# Mutations in a minibinder against ecto-ADP-ribosyltransferase 4

The starting design is a 66-residue helical minibinder set against the TR mART core domain of chimpanzee ecto-ADP-ribosyltransferase 4.

Target: KNYFRMWQKAHLAWLNQGKVLPQNMTTTHAVAILFYTLNSNVHSDFTRAMASVARTPQQYERSFHFKYLHYYLTSAIQLLRKDSIMENGTLCYEVHYRTKDVHFNAYTGATIRFGQFLSTSLLKEEAQEFGNQTLFTIFTCLGAPVQYFSLKKEVLIPPYELFKVINMSYHPRGNWLQLRSTGNLS

Starting binder: DDDDDDDVAEGESEEMRRQRRAGDREMIDWLEEDLEDLRKDPTEENKKLIKEVKKFLKKTKRRLAR

Co-folded model of the target and the binder:
Amino acid sequence: KNYFRMWQKAHLAWLNQGKVLPQNMTTTHAVAILFYTLNSNVHSDFTRAMASVARTPQQYERSFHFKYLHYYLTSAIQLLRKDSIMENGTLCYEVHYRTKDVHFNAYTGATIRFGQFLSTSLLKEEAQEFGNQTLFTIFTCLGAPVQYFSLKKEVLIPPYELFKVINMSYHPRGNWLQLRSTGNLS
Amino acid sequence: DDDDDDDVAEGESEEMRRQRRAGDREMIDWLEEDLEDLRKDPTEENKKLIKEVKKFLKKTKRRLAR
């Protein structure tokens, strides 16, 4: 109910930008990006739904109610990367993500996955004054910049990208983890 | 400009097609529930939404058939 009105809002936002679609992308791809990036409650509901996804295809088919959004975000990332690779070659980005979640169980050398469409920033974040925050510096090679649509210097990391923990630092003002993609690295 | 016709993306793999169709079936169910709810309370705003939901439902059914 609420989601369709939010979807129409994202559609109007795209149309009001007056931009052309990148090659092979449809209006639905652009609207899906805006729908996801403009609505914090969509982001949080979708992330929660993905965290609870069943482990078999049959359970997934019956239990995950955001399959439409999942498909279009996945497809959009892949299409944007294809365009960028043709223009600029290999495409990896150094991005930043900050969270208050301290339940991250990792060690240097571990392989981890966020398991969500992670919204990250190309802009280096300022130092945090609160303890218990974790800053990630992430070298993503499967993510795609979405600023053409969101108008923010933002890279969307797909849920399936695997990262190696390169470095960790614990500090009274916050923790820092450095991650590097293990996916299609050269 | 027929690029917003919701055509299937070029080079779609068989796995991507399965995922697209599963998403489209889900969206169709969702939109049909929305229509049912909107018809129970036909304010002027809801009448406009019904028109837009029907349009999106038609487009989504076309993509599912692909």

Binder helix 2 lies along target H65–Y68 and Y71 and reaches Y3 and F4, while helix 3 meets target F4, R5, W7 and Y72. All structures, and all gains, losses and ties, are computed rather than measured. Each mutant is compared with its parent, the best design so far. Mutated positions always belong to the binder.

## D7R/E52F

Loop residue D7 grazes target T26, and E52 in helix 3 rests on target F4. The modelled interface improves, and this mutant becomes the parent. R7 has no steady partner, while F52 covers target F4, Q8 and H11. Broader packing may help, but neither mutation is isolated.

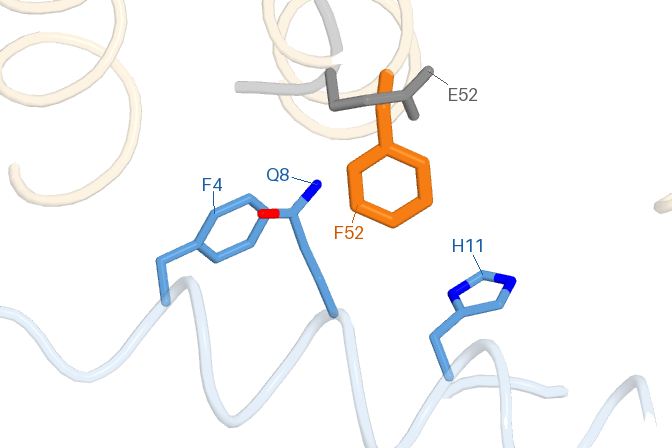
E52F beside target F4, Q8 and H11, with the old side chain gray, the new one orange and target residues blue. These views use one predicted model apiece and draw its polar contacts as dashes; the text follows the consensus of the predictions, so the two can differ.

## F56M

F56, in helix 3, packs against target F4, W7 and Y68. Its replacement is predicted to be damaging, so the parent stays. Methionine reaches the same residues, but a flexible chain probably fits these aromatics less well than a flat ring.

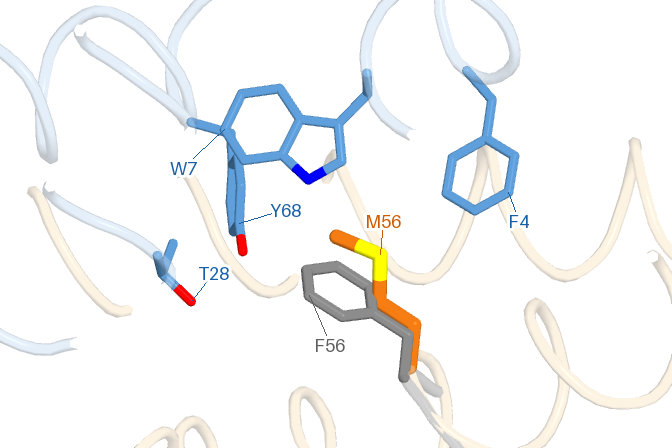
F56M with target F4, W7, T28 and Y68.

## E12R/A22N/F56H

Alongside F56 in its aromatic cluster, this mutant changes loop residue E12, which brushes target Y71, and A22 in helix 2, which brushes target E61 and K67. The modelled interface deteriorates sharply, and the mutant is dropped. No reliable binding arrangement emerges. A more polar ring at 56 is a plausible but unproven cause.

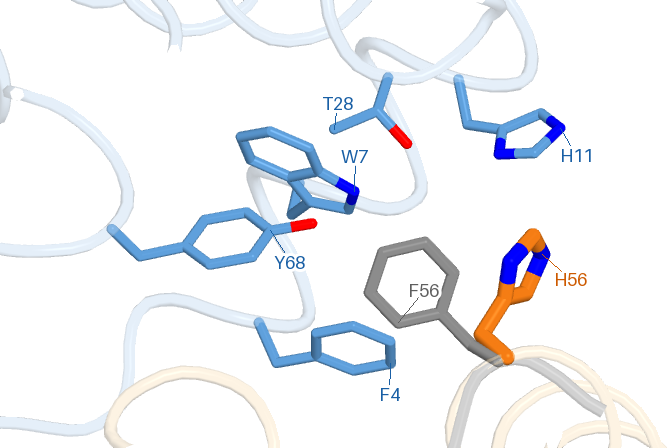
F56H overlaid on the parent's pose, with target F4, W7 and Y68.

## R20V/G23W/F56V

In helix 2, R20 lies against target Y71 and G23 skims target K67 and Y68; F56 again changes. The combination is predicted to be severely damaging and is not kept. The binder sits differently, with W23 packing on target W7 and Y68 and hydrogen-bonding to the latter, while neither valine holds a contact. The added bulk and lost packing could both contribute.

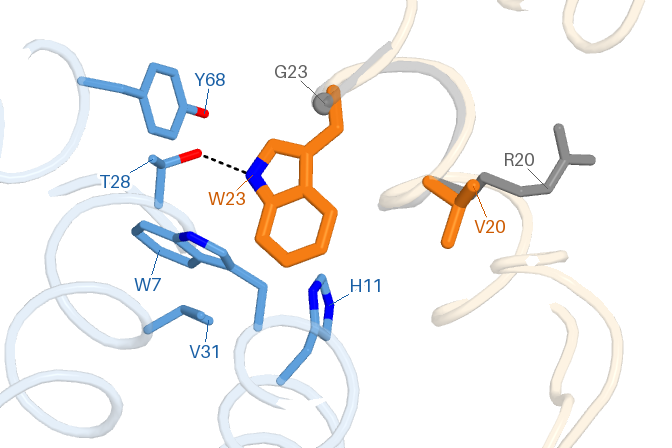
G23W and R20V, with the parent overlaid on the mutant's pose, near target W7, H11 and Y68.

## F52V

F52 spans target F4, Q8 and H11. Valine is predicted to be tolerated, with no clear gain, and the parent stays. V52 only grazes target Q8, and binder M27 and F56 lose some packing. Binder D3, D5 and E26 gain polar contacts with target T27, T28 and K67, respectively, which may compensate. The ring at 52 thus seems dispensable.

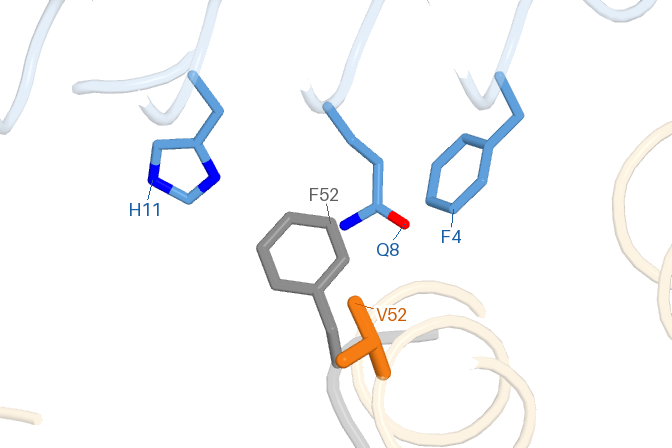
F52V with target F4, Q8 and H11.

## A22R/L31Y/F52H

A22 lies at the edge of target E61 and K67, while L31 in helix 2 and F52 both pack on target F4. Changing all three is predicted to be highly damaging, and the parent is retained. The model cannot place this mutant with confidence, so contacts offer no explanation.

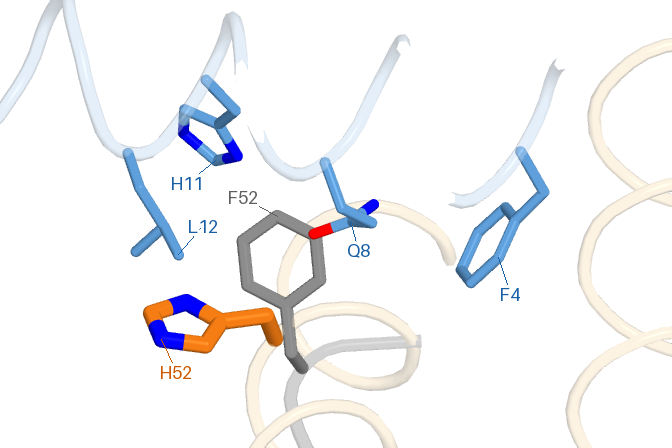
F52H with target F4, Q8, H11 and L12.

## E12Q/Q19L/A22D

E12 and helix 2 residue Q19 lightly touch target Y71, and A22 borders target E61 and K67. The modelled interface deteriorates, leaving the parent in place. Q12 and L19 both pack on Y71, and Q12 hydrogen-bonds to it, but D22 brings negative charge near E61. That repulsion, with packing lost at binder M27 and F56, may outweigh the gains.

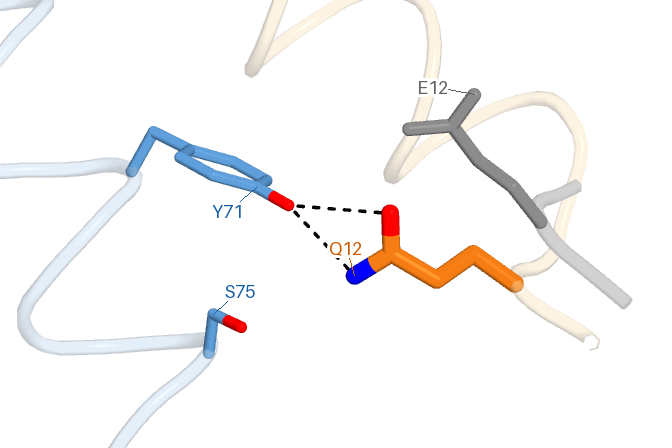
E12Q with target Y71 and S75.

## A9P

Loop residue A9 has no lasting target contact. Proline is predicted to be advantageous and is carried forward. It only skims target Y71 and S75, but binder D5 gains a hydrogen bond to target T28, and binder R7 settles against target N24. Proline restricts the backbone and may organize this stretch of the chain.

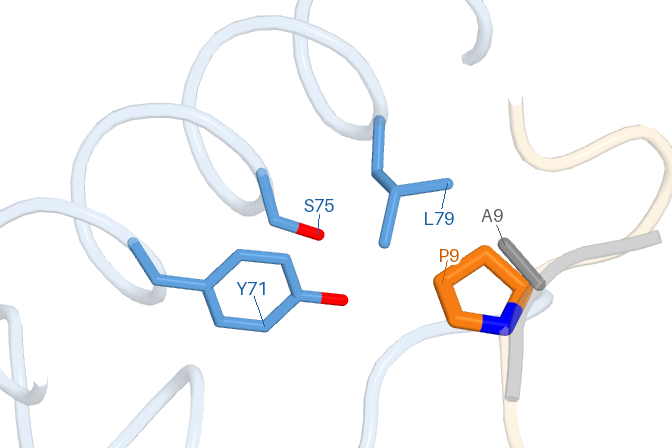
A9P with target Y71, S75 and L79.

## F56N

F56 still sits among target F4, W7 and Y68. With asparagine there, the modelled interface deteriorates greatly, and the parent stands. N56 keeps no steady contact, probably being too small and polar for this aromatic surface.

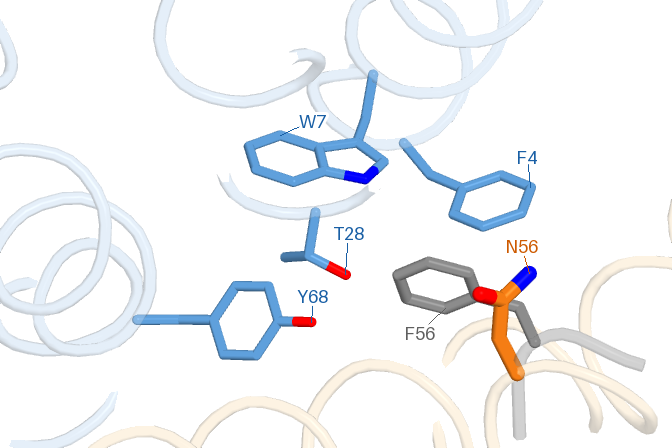
F56N with target F4, W7, T28 and Y68.

## W30T

W30, in helix 2, leans on target Y3. The mutation is predicted to be very damaging and is discarded. No dependable pose remains, suggesting that this parent needs support at 30 that threonine cannot supply.

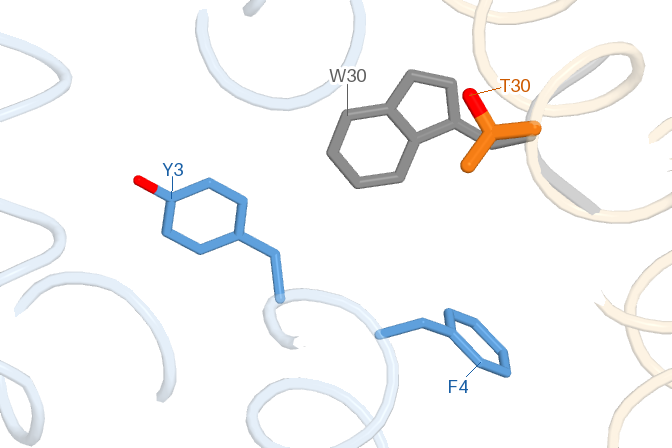
W30T overlaid on the parent's pose, with target Y3 and F4.

## F56L

Leucine now replaces the ring that meets target F4, W7 and Y68. A large deterioration of the modelled interface follows, and F56 is retained. L56 makes only glancing contact with F4 and W7. Hydrophobicity alone appears insufficient, so reach and shape probably matter too.

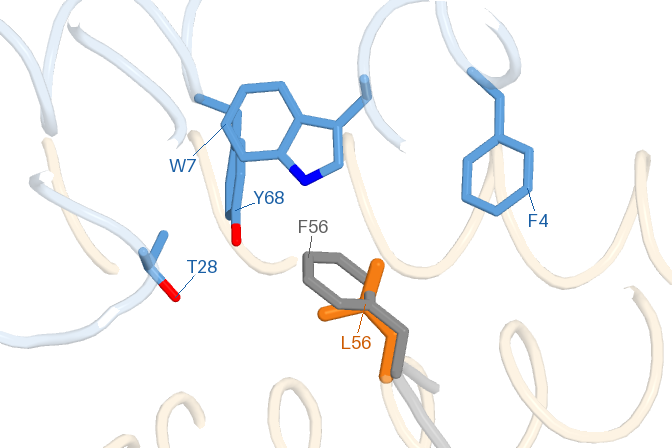
F56L with target F4, W7, T28 and Y68.

## E26Q/D34Y/V53A

In helix 2, E26 packs along target H65–K67 and hydrogen-bonds to the backbone of K67 and Y68, while D34 forms a salt bridge with target R5. V53, in helix 3, contacts target F4. The modelled interface improves, making this the new parent.

Q26 bonds to the backbone of target S63 and K67, Y34 bonds to target N2 and packs on F4, and A53 still meets F4. Binder E45 and N46 now engage target R5, and binder W30 reaches target F64. Added aromatic packing, with R5 still paired, may explain the gain, though no single mutation can be credited.

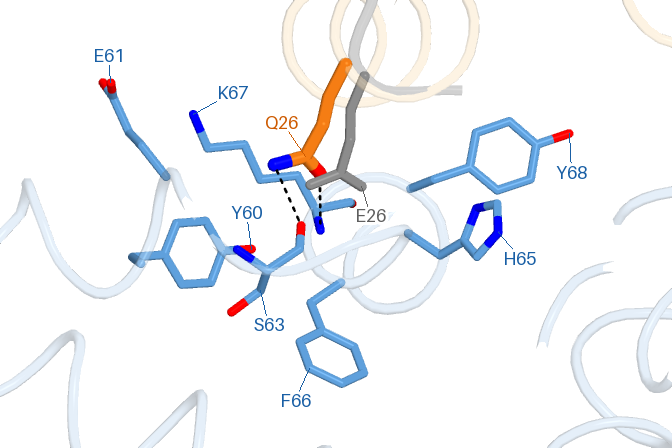
E26Q with target S63, H65, F66, K67 and Y68.

## G23A/D24E/F56N

G23 brushes target K67 and Y68, its neighbor D24 brushes target Y68 and Y72, and F56 occupies the aromatic cluster. This set is predicted to be strongly damaging and is not adopted. A23 packs on target Y68 and Y71, and E24 hydrogen-bonds to Y72, but N56 retains only F4. Binder E12 and M16 also lose contacts. Given its effect alone, F56N is the likeliest cause.

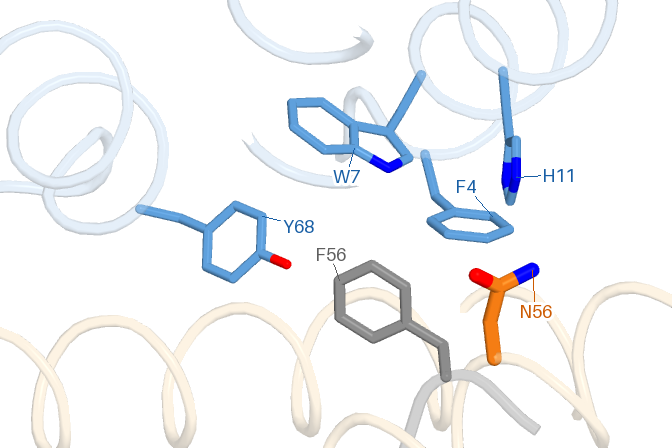
F56N with target F4, W7, H11 and Y68.

## Y34R/L38K/T60E

Y34 engages target N2 and F4. L38 in helix 2 just reaches target R5, and T60 in helix 3 just reaches target Y68. The modelled interface deteriorates drastically, so the parent is unchanged. No credible pose is found. Losing the tyrosine ring while placing two positive charges near R5 may be responsible.

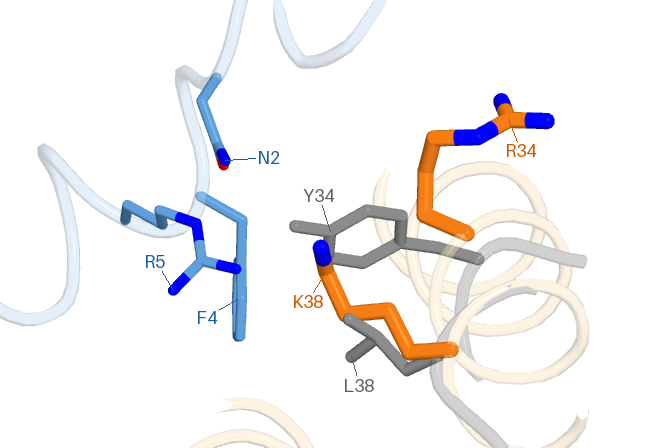
Y34R and L38K overlaid on the parent's pose, with target N2, F4 and R5.

## G23A/W30D/L31I

G23 sits close to target K67 and Y68, W30 now packs on target F4, F64 and H65, and L31 contacts F4. Together the mutations are predicted to be advantageous, and all are carried forward.

The pose shifts. A23 nestles against target K67, Y68 and Y71, and I31 keeps F4. D30 hydrogen-bonds to target Y68 and, through a backbone bond, to N2. Binder Q19 and D24 gain contacts with target Y71 and Y72, respectively, although D5, E12 and M16 lose some. Unlike W30T, this set apparently replaces tryptophan's packing with other support, which may require the accompanying mutations.

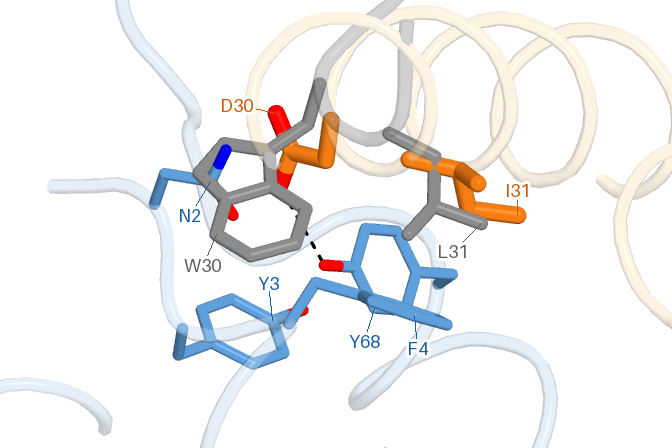
W30D and L31I, with the parent overlaid on the mutant's pose, near target N2, Y3, F4 and Y68.

## Q19F/A53I

Q19 packs on target Y71, and A53 grazes target Q8. The larger side chains are predicted to be tolerated but roughly neutral, so the parent stays. F19 spans target Y60 and Y71, and I53 meets target F4 and Q8. Binder Y34 and L49 lose hydrogen bonds to Q8, perhaps cancelling the extra packing.

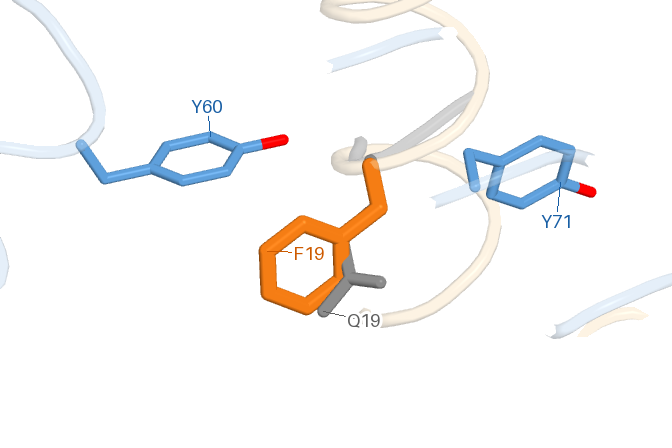
Q19F with target Y60 and Y71.

## The resulting design

The best design carries D7R/A9P/G23A/E26Q/W30D/L31I/D34Y/E52F/V53A. Its interface is confidently modelled and predicted to be far better than the starting one.

Final binder: DDDDDDRVPEGESEEMRRQRRAADRQMIDDIEEYLEDLRKDPTEENKKLIKFAKKFLKKTKRRLAR

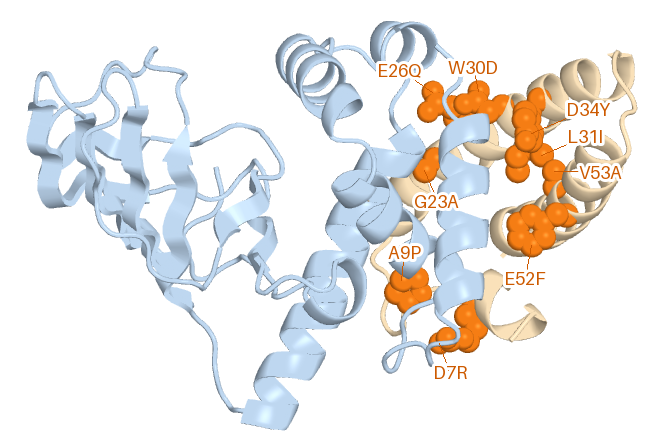
The final complex, with the target pale blue, the binder pale orange and mutated side chains as orange spheres.

## What the predictions favor

The predictions favor covering two aromatic regions of the target. Around target F4 and H11, phenylalanine at binder 56 is the clearest preference, joined on F4 by I31 and Y34. Position 52 accepts either phenylalanine or valine. Around target Y68 and Y71, the design packs a small alanine at 23 between contacts from M16, Q19, R20 and M27.

Polar binder residues secure the margins. Q26 bonds to the backbone of target F64 and K67, D30 to N2 and Y68, D24 and R63 to Y72, and D5 to T28. Proline is favored at binder 9.

The predictions argue against replacing F56, even with another hydrophobic residue, and against removing W30 without compensating contacts. Combined mutants suggest, less firmly, avoiding bulk at 23, acid near target E61 and positive charge near target R5. Extra contacts alone do not ensure a better modelled interface.